# Designing a minibinder for bacterial acyl carrier protein

A serine marks this site on bacterial acyl carrier protein: it lies in the conserved Asp-Ser-Leu motif and normally bears the arm that carries growing fatty acids. Around it, exposed hydrophobic side chains mingle with acidic ones.

Target sequence: MNQEILQRVQEIVVEQLDVEADRVTPEANFVNDLDADSLDVVELVMALEEAFEIEIGDEEAEKIATVGDAVAHIESKTQAAA

Starting design, a 90-residue minibinder: SRERFRREARAQLRDLVEDAFDPELVRYDRERVERLIDRMMDLADEIMEEEGVDVDSEEELPRVVWRVFKGHSPDLRELKAELREELRAQ

Modelled complex:
Amino acid sequence: MNQEILQRVQEIVVEQLDVEADRVTPEANFVNDLDADSLDVVELVMALEEAFEIEIGDEEAEKIATVGDAVAHIESKTQAAA
Amino acid sequence: SRERFRREARAQLRDLVEDAFDPELVRYDRERVERLIDRMMDLADEIMEEEGVDVDSEEELPRVVWRVFKGHSPDLRELKAELREELRAQ
């Protein structure tokens, strides 16, 4: 897992969901563990797209349930761009 | 059918909006919440027309719903904040 991407995702999640940083582990589920609602999740996906300058498609967004899922998707998109 | 697809899309959008709002906010001003859902359905109709959505495909419903919800997310955030402030001011 790319630690630079992980740290950046964690920072965005902390800001977007207003949760304590120590709760934002790679295994943390946005809805179940971090108390995200449906609007929070959509806004989080958009914030990640902007921060990493990628597009997360509708089907891909459905598969992002944990912090680690988000990092893996971002790694995939940024590596493909390289 | 298009009517069935549209009805199901509205039901799912309502579920998402009610999940995003506290039940107290929805009860406080259901009319504004419903008007926003109506606007969401206008976008859903536009997507169905422009993209030639296969209304019989089970995969198309969640895609349209997500796109509509995402497209109106700034409006949802704004309305939620407005209703919270009005309710708190009572």

Every structure here is computed, and every verdict on binding comes from a prediction, not a measurement. Each design adds substitutions to the template, the best design so far, and replaces it only if predicted to bind better.

## The serine and its flanks

Is D19I a gain, a loss or neutral for binding?

Result: A large predicted loss. Asp19, on binder helix 1, hydrogen-bonds to both the backbone and side chain of target Ser38. Isoleucine can make neither bond and only grazes the serine, which probably explains the drop. Binder Phe69 also loses contact with that serine.

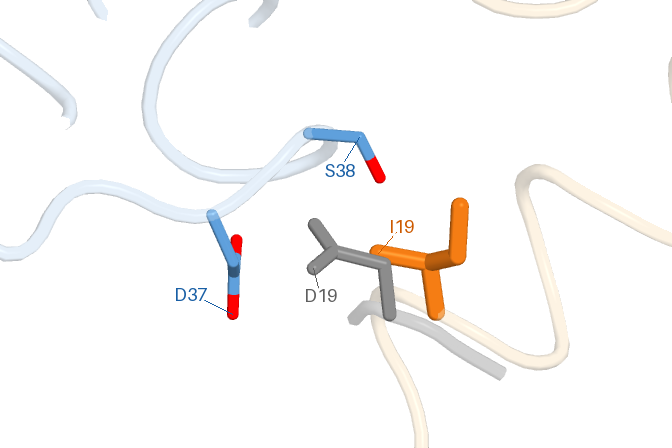
D19I beside target Asp37 and Ser38, with the old side chain gray, the new one orange and target residues blue. These views use one predicted model apiece and draw its polar contacts as dashes; the text goes by what most predictions agree on, which may be fewer bonds.

Would L16S with W66R be preferred over the template?

Result: No, the template is predicted to bind far better. Binder Ser16 keeps leucine's backbone hydrogen bond to target Ser38 but not its packing. On binder helix 4, Arg66 gains a salt bridge to target Glu62 but gives up tryptophan's contacts with Val42 and Ala61. Either loss could be responsible.

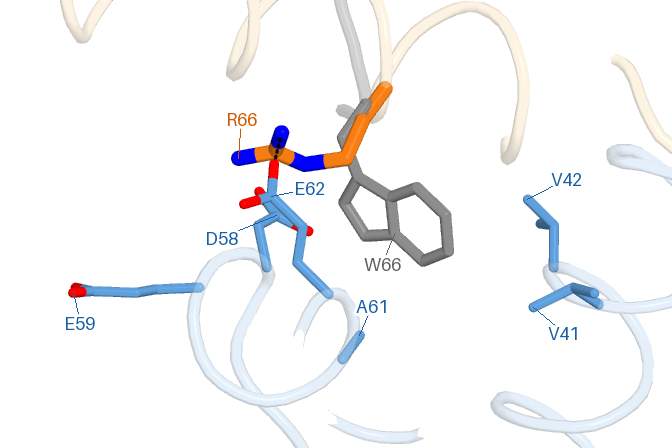
W66R near target Val42, Asp58, Ala61 and Glu62.

Does R77Y favor or disfavor binding?

Result: It strongly disfavors predicted binding. Arg77, on binder helix 4, rests against target Leu39 and forms salt bridges with Asp40 and Glu43. Tyrosine keeps the leucine contact and hydrogen-bonds to Glu43, so the missing charge is the likely cost.

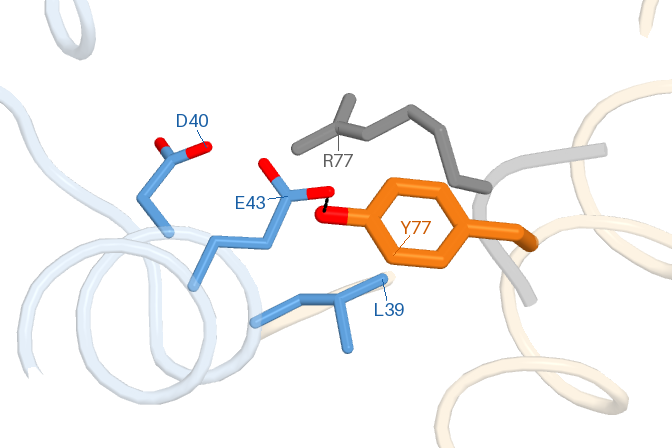
R77Y beside target Leu39, Asp40 and Glu43.

Is R63S an improvement over the template?

Result: No, predicted binding is on par. This position on binder helix 4 trades packing against target Glu59 for a hydrogen bond to Asp58, apparently an even exchange.

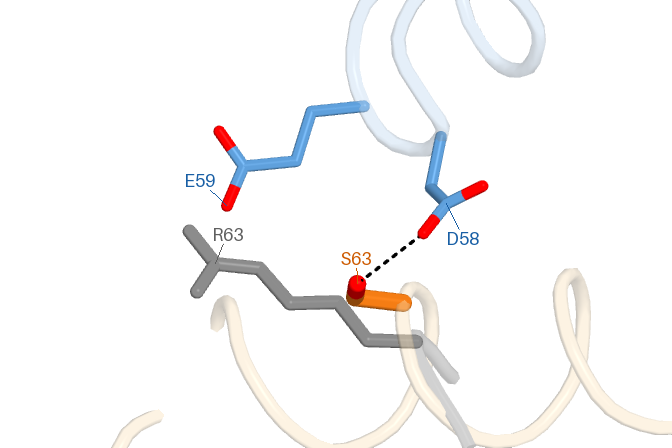
R63S beside target Asp58 and Glu59.

Could D19P with E59D give the binder a tighter hold?

Result: No, a much looser hold is predicted. In the template, binder Asp19 bonds to target Ser38, and binder Glu59 lies near the like charge of the target's own Glu59. The design cannot be placed reliably, so its new contacts are unknown.

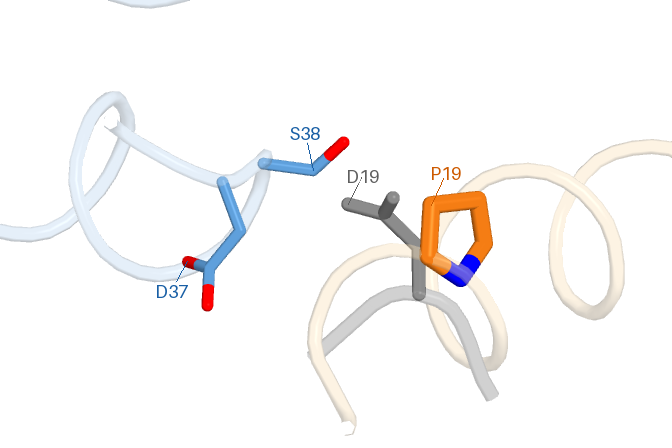
D19P near target Asp37 and Ser38.

Is D19P alone a gain, a loss or neutral?

Result: A large predicted loss, even without E59D. Proline forfeits both hydrogen bonds to target Ser38 and may also strain binder helix 1. As with isoleucine, binder Phe69 loses touch with the serine.

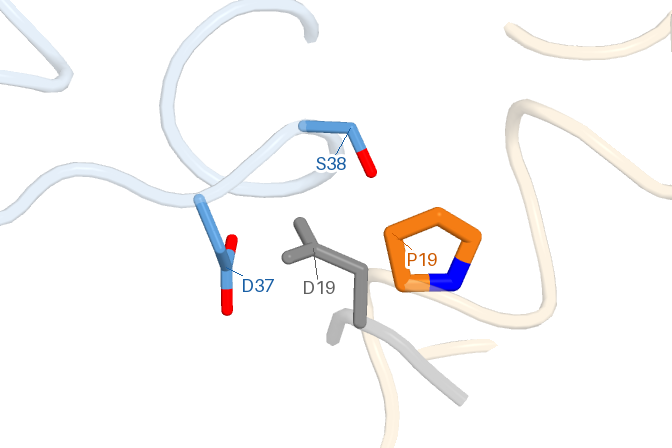
D19P beside target Asp37 and Ser38.

## Helix 4 and the surface it faces

Would W66Y be preferred over the template?

Result: No; neither is predicted to bind better. Binder Tyr66 still lies against target Asp58 and Ala61, though it no longer reaches Val42. A smaller aromatic ring seems adequate here.

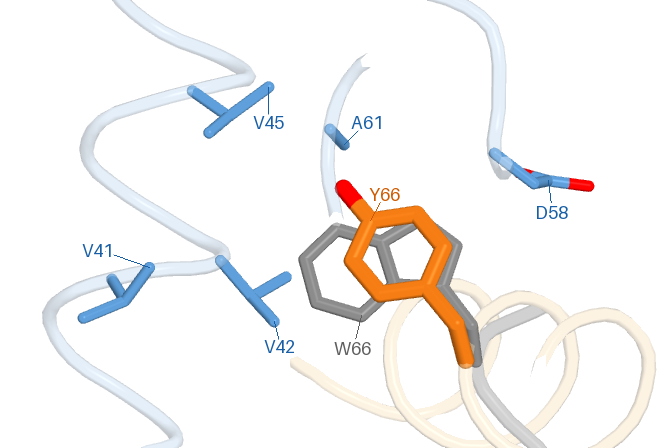
W66Y near target Val42, Val45, Asp58 and Ala61.

Does D19T with R77A favor or disfavor binding?

Result: It disfavors predicted binding. The binder loses its position 19 hydrogen bonds to target Ser38 and its salt bridges to target Asp40 and Glu43, leaving only glancing contacts at both positions. Why this costs less than the earlier single substitutions there is unclear.

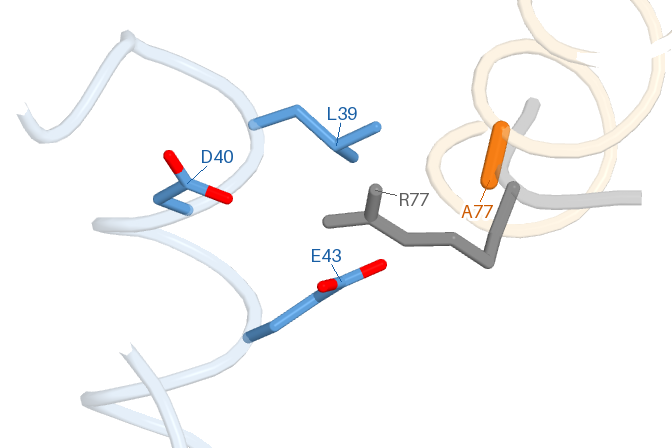
R77A beside target Leu39, Asp40 and Glu43.

Is E59G with L76P an improvement over the template?

Result: No, it is predicted to be a large step backward. The substitutions remove a binder acid near target Glu59 and a leucine that touches target Leu39. No dependable pose emerges, but glycine and proline could each destabilize binder helix 4.

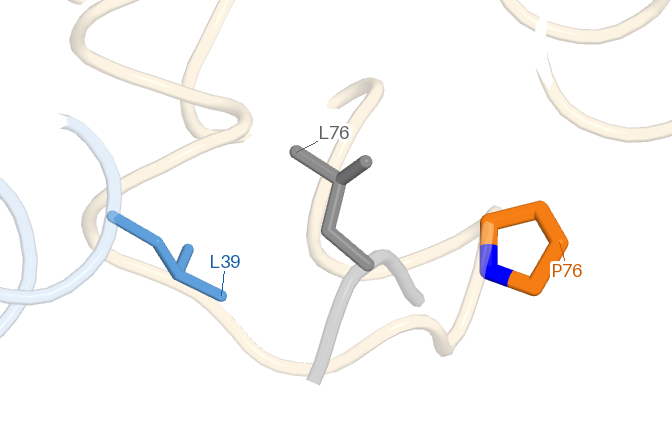
L76P laid onto the earlier design's pose, beside target Leu39.

Could F69E tighten the binder's hold?

Result: No, the modelled hold is far looser. Binder Phe69 covers target Ser38, Leu39 and Val42. The glutamate design's placement is uncertain, but burying a negative charge on a hydrophobic patch bordered by acids is probably costly.

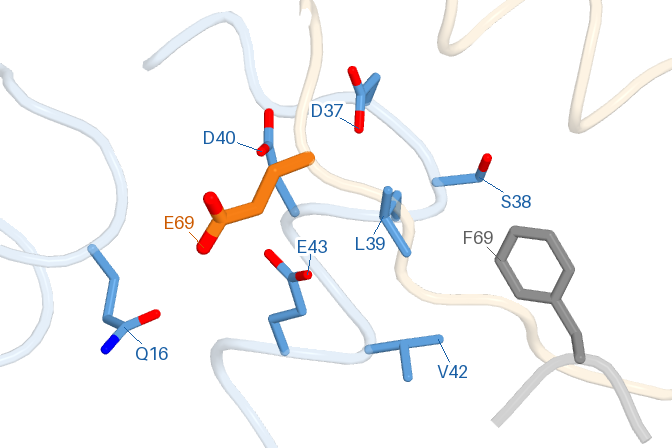
F69E laid onto the earlier design's pose, near target Ser38, Leu39, Val42 and Glu43.

Is G71A a gain, a loss or neutral?

Result: A predicted gain, and this design becomes the template. Neither residue at binder position 71 steadily touches the target, so contacts offer no explanation. Alanine suits helices better than glycine and may steady helix 4.

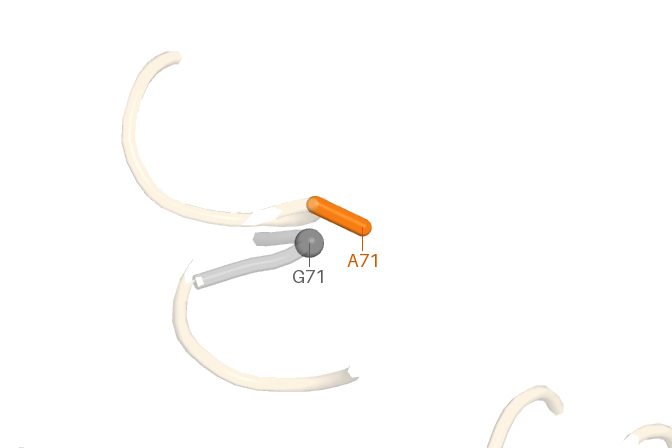
G71A, with no target residue close enough to draw.

Would F69M be preferred over this template?

Result: Yes, it is predicted to bind better and joins G71A in the template. Binder Met69 touches only target Val42, while binder Trp66 and Lys70 gain hydrogen bonds to the backbone of target Ile56. Binder Leu16 and Ala20 lose backbone bonds to target Ser38, and Lys70 leaves Val42. The flexible methionine may let helix 4 settle more favorably.

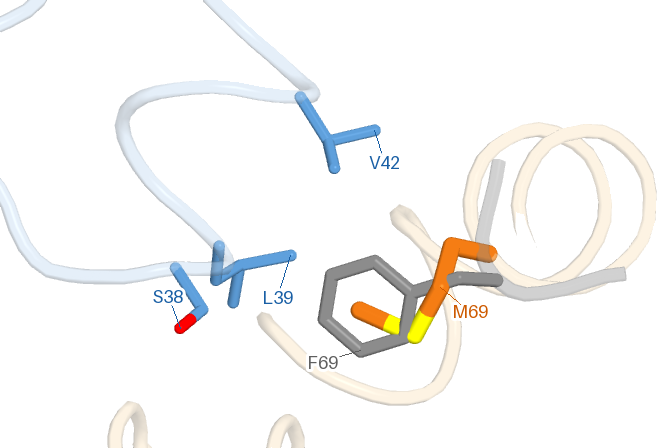
F69M beside target Ser38, Leu39 and Val42.

Does R77N favor or disfavor binding?

Result: It strongly disfavors predicted binding. Binder Asn77 touches target Glu43 but loses both salt bridges and the Leu39 contact. Shifts elsewhere, including a bridge from binder Arg63 to target Asp58, do not compensate. As with tyrosine, a neutral polar group seems a poor replacement for charge.

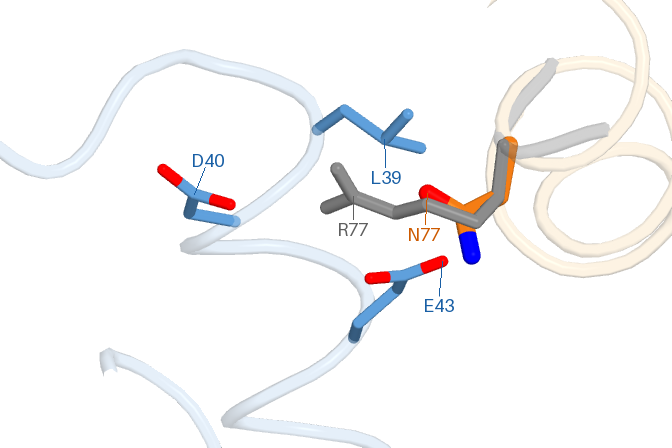
R77N beside target Leu39, Asp40 and Glu43.

## The binder's loops and contact helices

Is G52D an improvement over the template?

Result: No, it is computed to be on par, and the template stays. Position 52 lies in a binder loop, where neither residue makes lasting contact with the target.

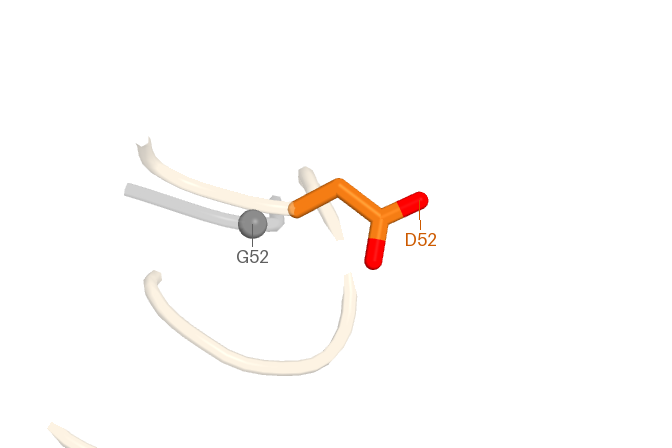
G52D, with no target residue close enough to draw.

Could K70I with L76H give a tighter hold?

Result: No, a far looser hold is expected. Binder Lys70 lies along target Met46, pairs with Glu49 and bonds to the Ile56 backbone, while binder Leu76 meets target Leu39. Isoleucine cannot make those polar links, and histidine is less hydrophobic than leucine. Either could matter, and the new pose is unreliable.

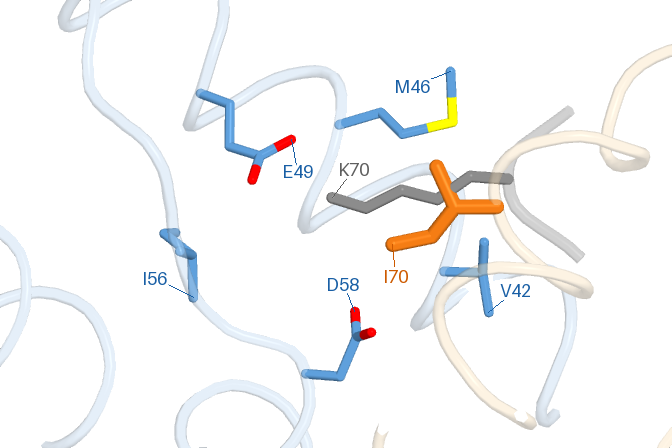
K70I near target Met46, Glu49 and Ile56.

Is R14E a gain, a loss or neutral?

Result: Neutral in the prediction. This position on binder helix 1 has no stable target contact before or after, which may be why reversing its charge is tolerated.

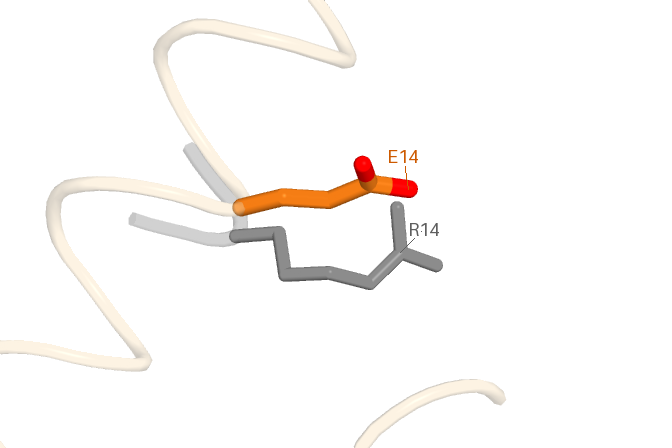
R14E, with no target residue close enough to draw.

Would D22G with G52D be preferred over the template?

Result: Yes, it is predicted to bind better, and both substitutions are carried forward. Both lie in binder loops without steady target contacts, so the cause is not visible at the interface. G52D alone is neutral, which points to D22G, by itself or in combination.

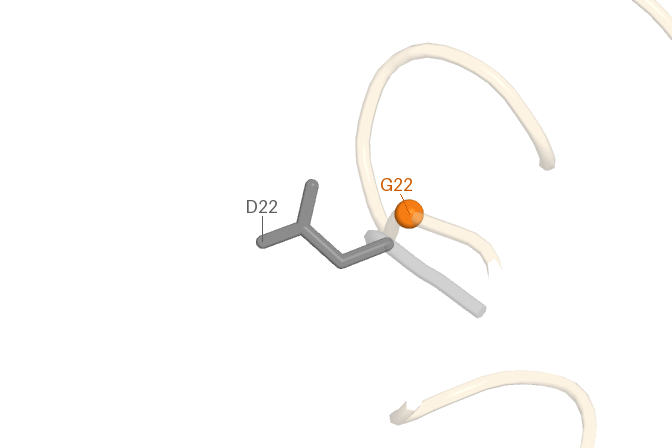
D22G, with no target residue close enough to draw.

Does K80R favor or disfavor binding?

Result: It disfavors predicted binding. Arg80, on binder helix 4, keeps lysine's salt bridge with target Asp37, and other binder residues even add contacts with target Ser38 and Glu43. The contacts do not explain the decline.

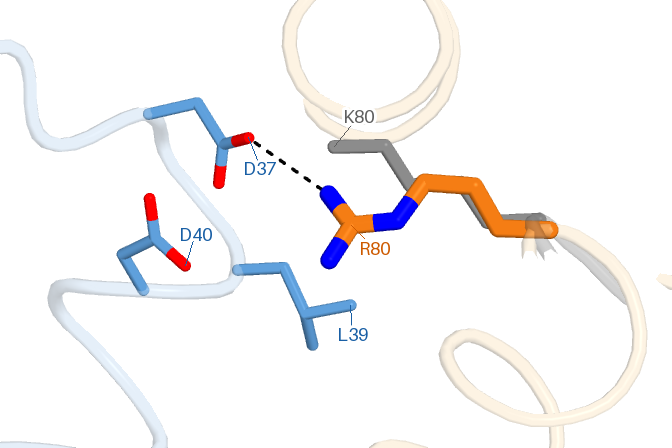
K80R beside target Asp37, Leu39 and Asp40.

Is A20I an improvement over the template?

Result: No, it is a large predicted step backward. Ala20, on binder helix 1, nestles against target Leu39. Isoleucine also reaches target Ser38, but binder Leu16 and Asp19 lose their packing there, and Asp19 loses its bond to the serine's backbone. The extra bulk probably pushes them away.

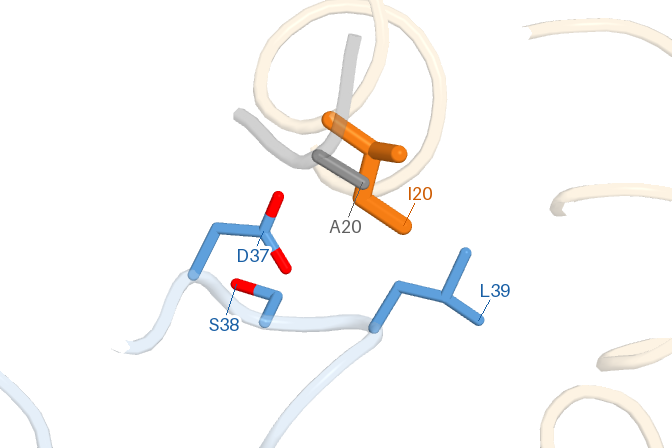
A20I beside target Asp37, Ser38 and Leu39.

## The whole interface

The best design carries D22G, G52D, F69M and G71A. Its interface is modelled with confidence, and it is predicted to bind far better than the starting design.

Final sequence: SRERFRREARAQLRDLVEDAFGPELVRYDRERVERLIDRMMDLADEIMEEEDVDVDSEEELPRVVWRVMKAHSPDLRELKAELREELRAQ

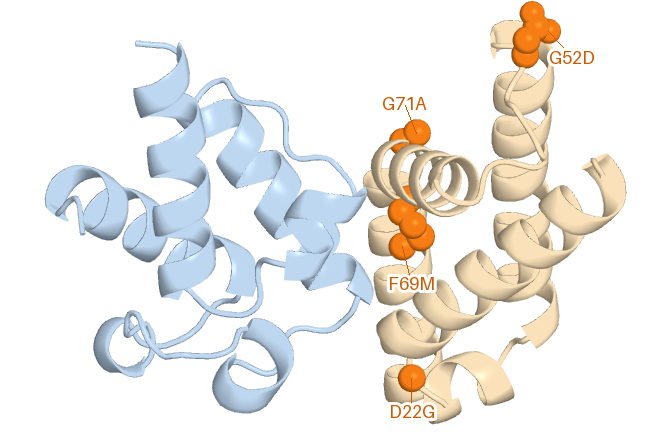
The final complex, with the target pale blue, the binder pale orange and side chains that differ from the start as orange spheres.

Around target Ser38 and Leu39, the predictions favor a close fit from binder helix 1: Asp19 to accept two hydrogen bonds, Leu16 for packing and a small residue at position 20.

Along binder helix 4, they favor an aromatic residue at 66 against target Asp58 and Ala61, methionine over phenylalanine at 69 against target Val42, and arginine at 77 for target Asp40 and Glu43. Lysine is preferred to arginine at binder position 80, opposite target Asp37. Binder Lys70 and Leu76 complete the face, though neither is tested alone. Away from the target, the predictions favor binder Ala71, and Gly22 together with Asp52.

They argue against losing the hydrogen bonds at binder position 19, adding bulk at 20, placing an acid at 69, removing the charge at 77 or putting proline in the contact helices.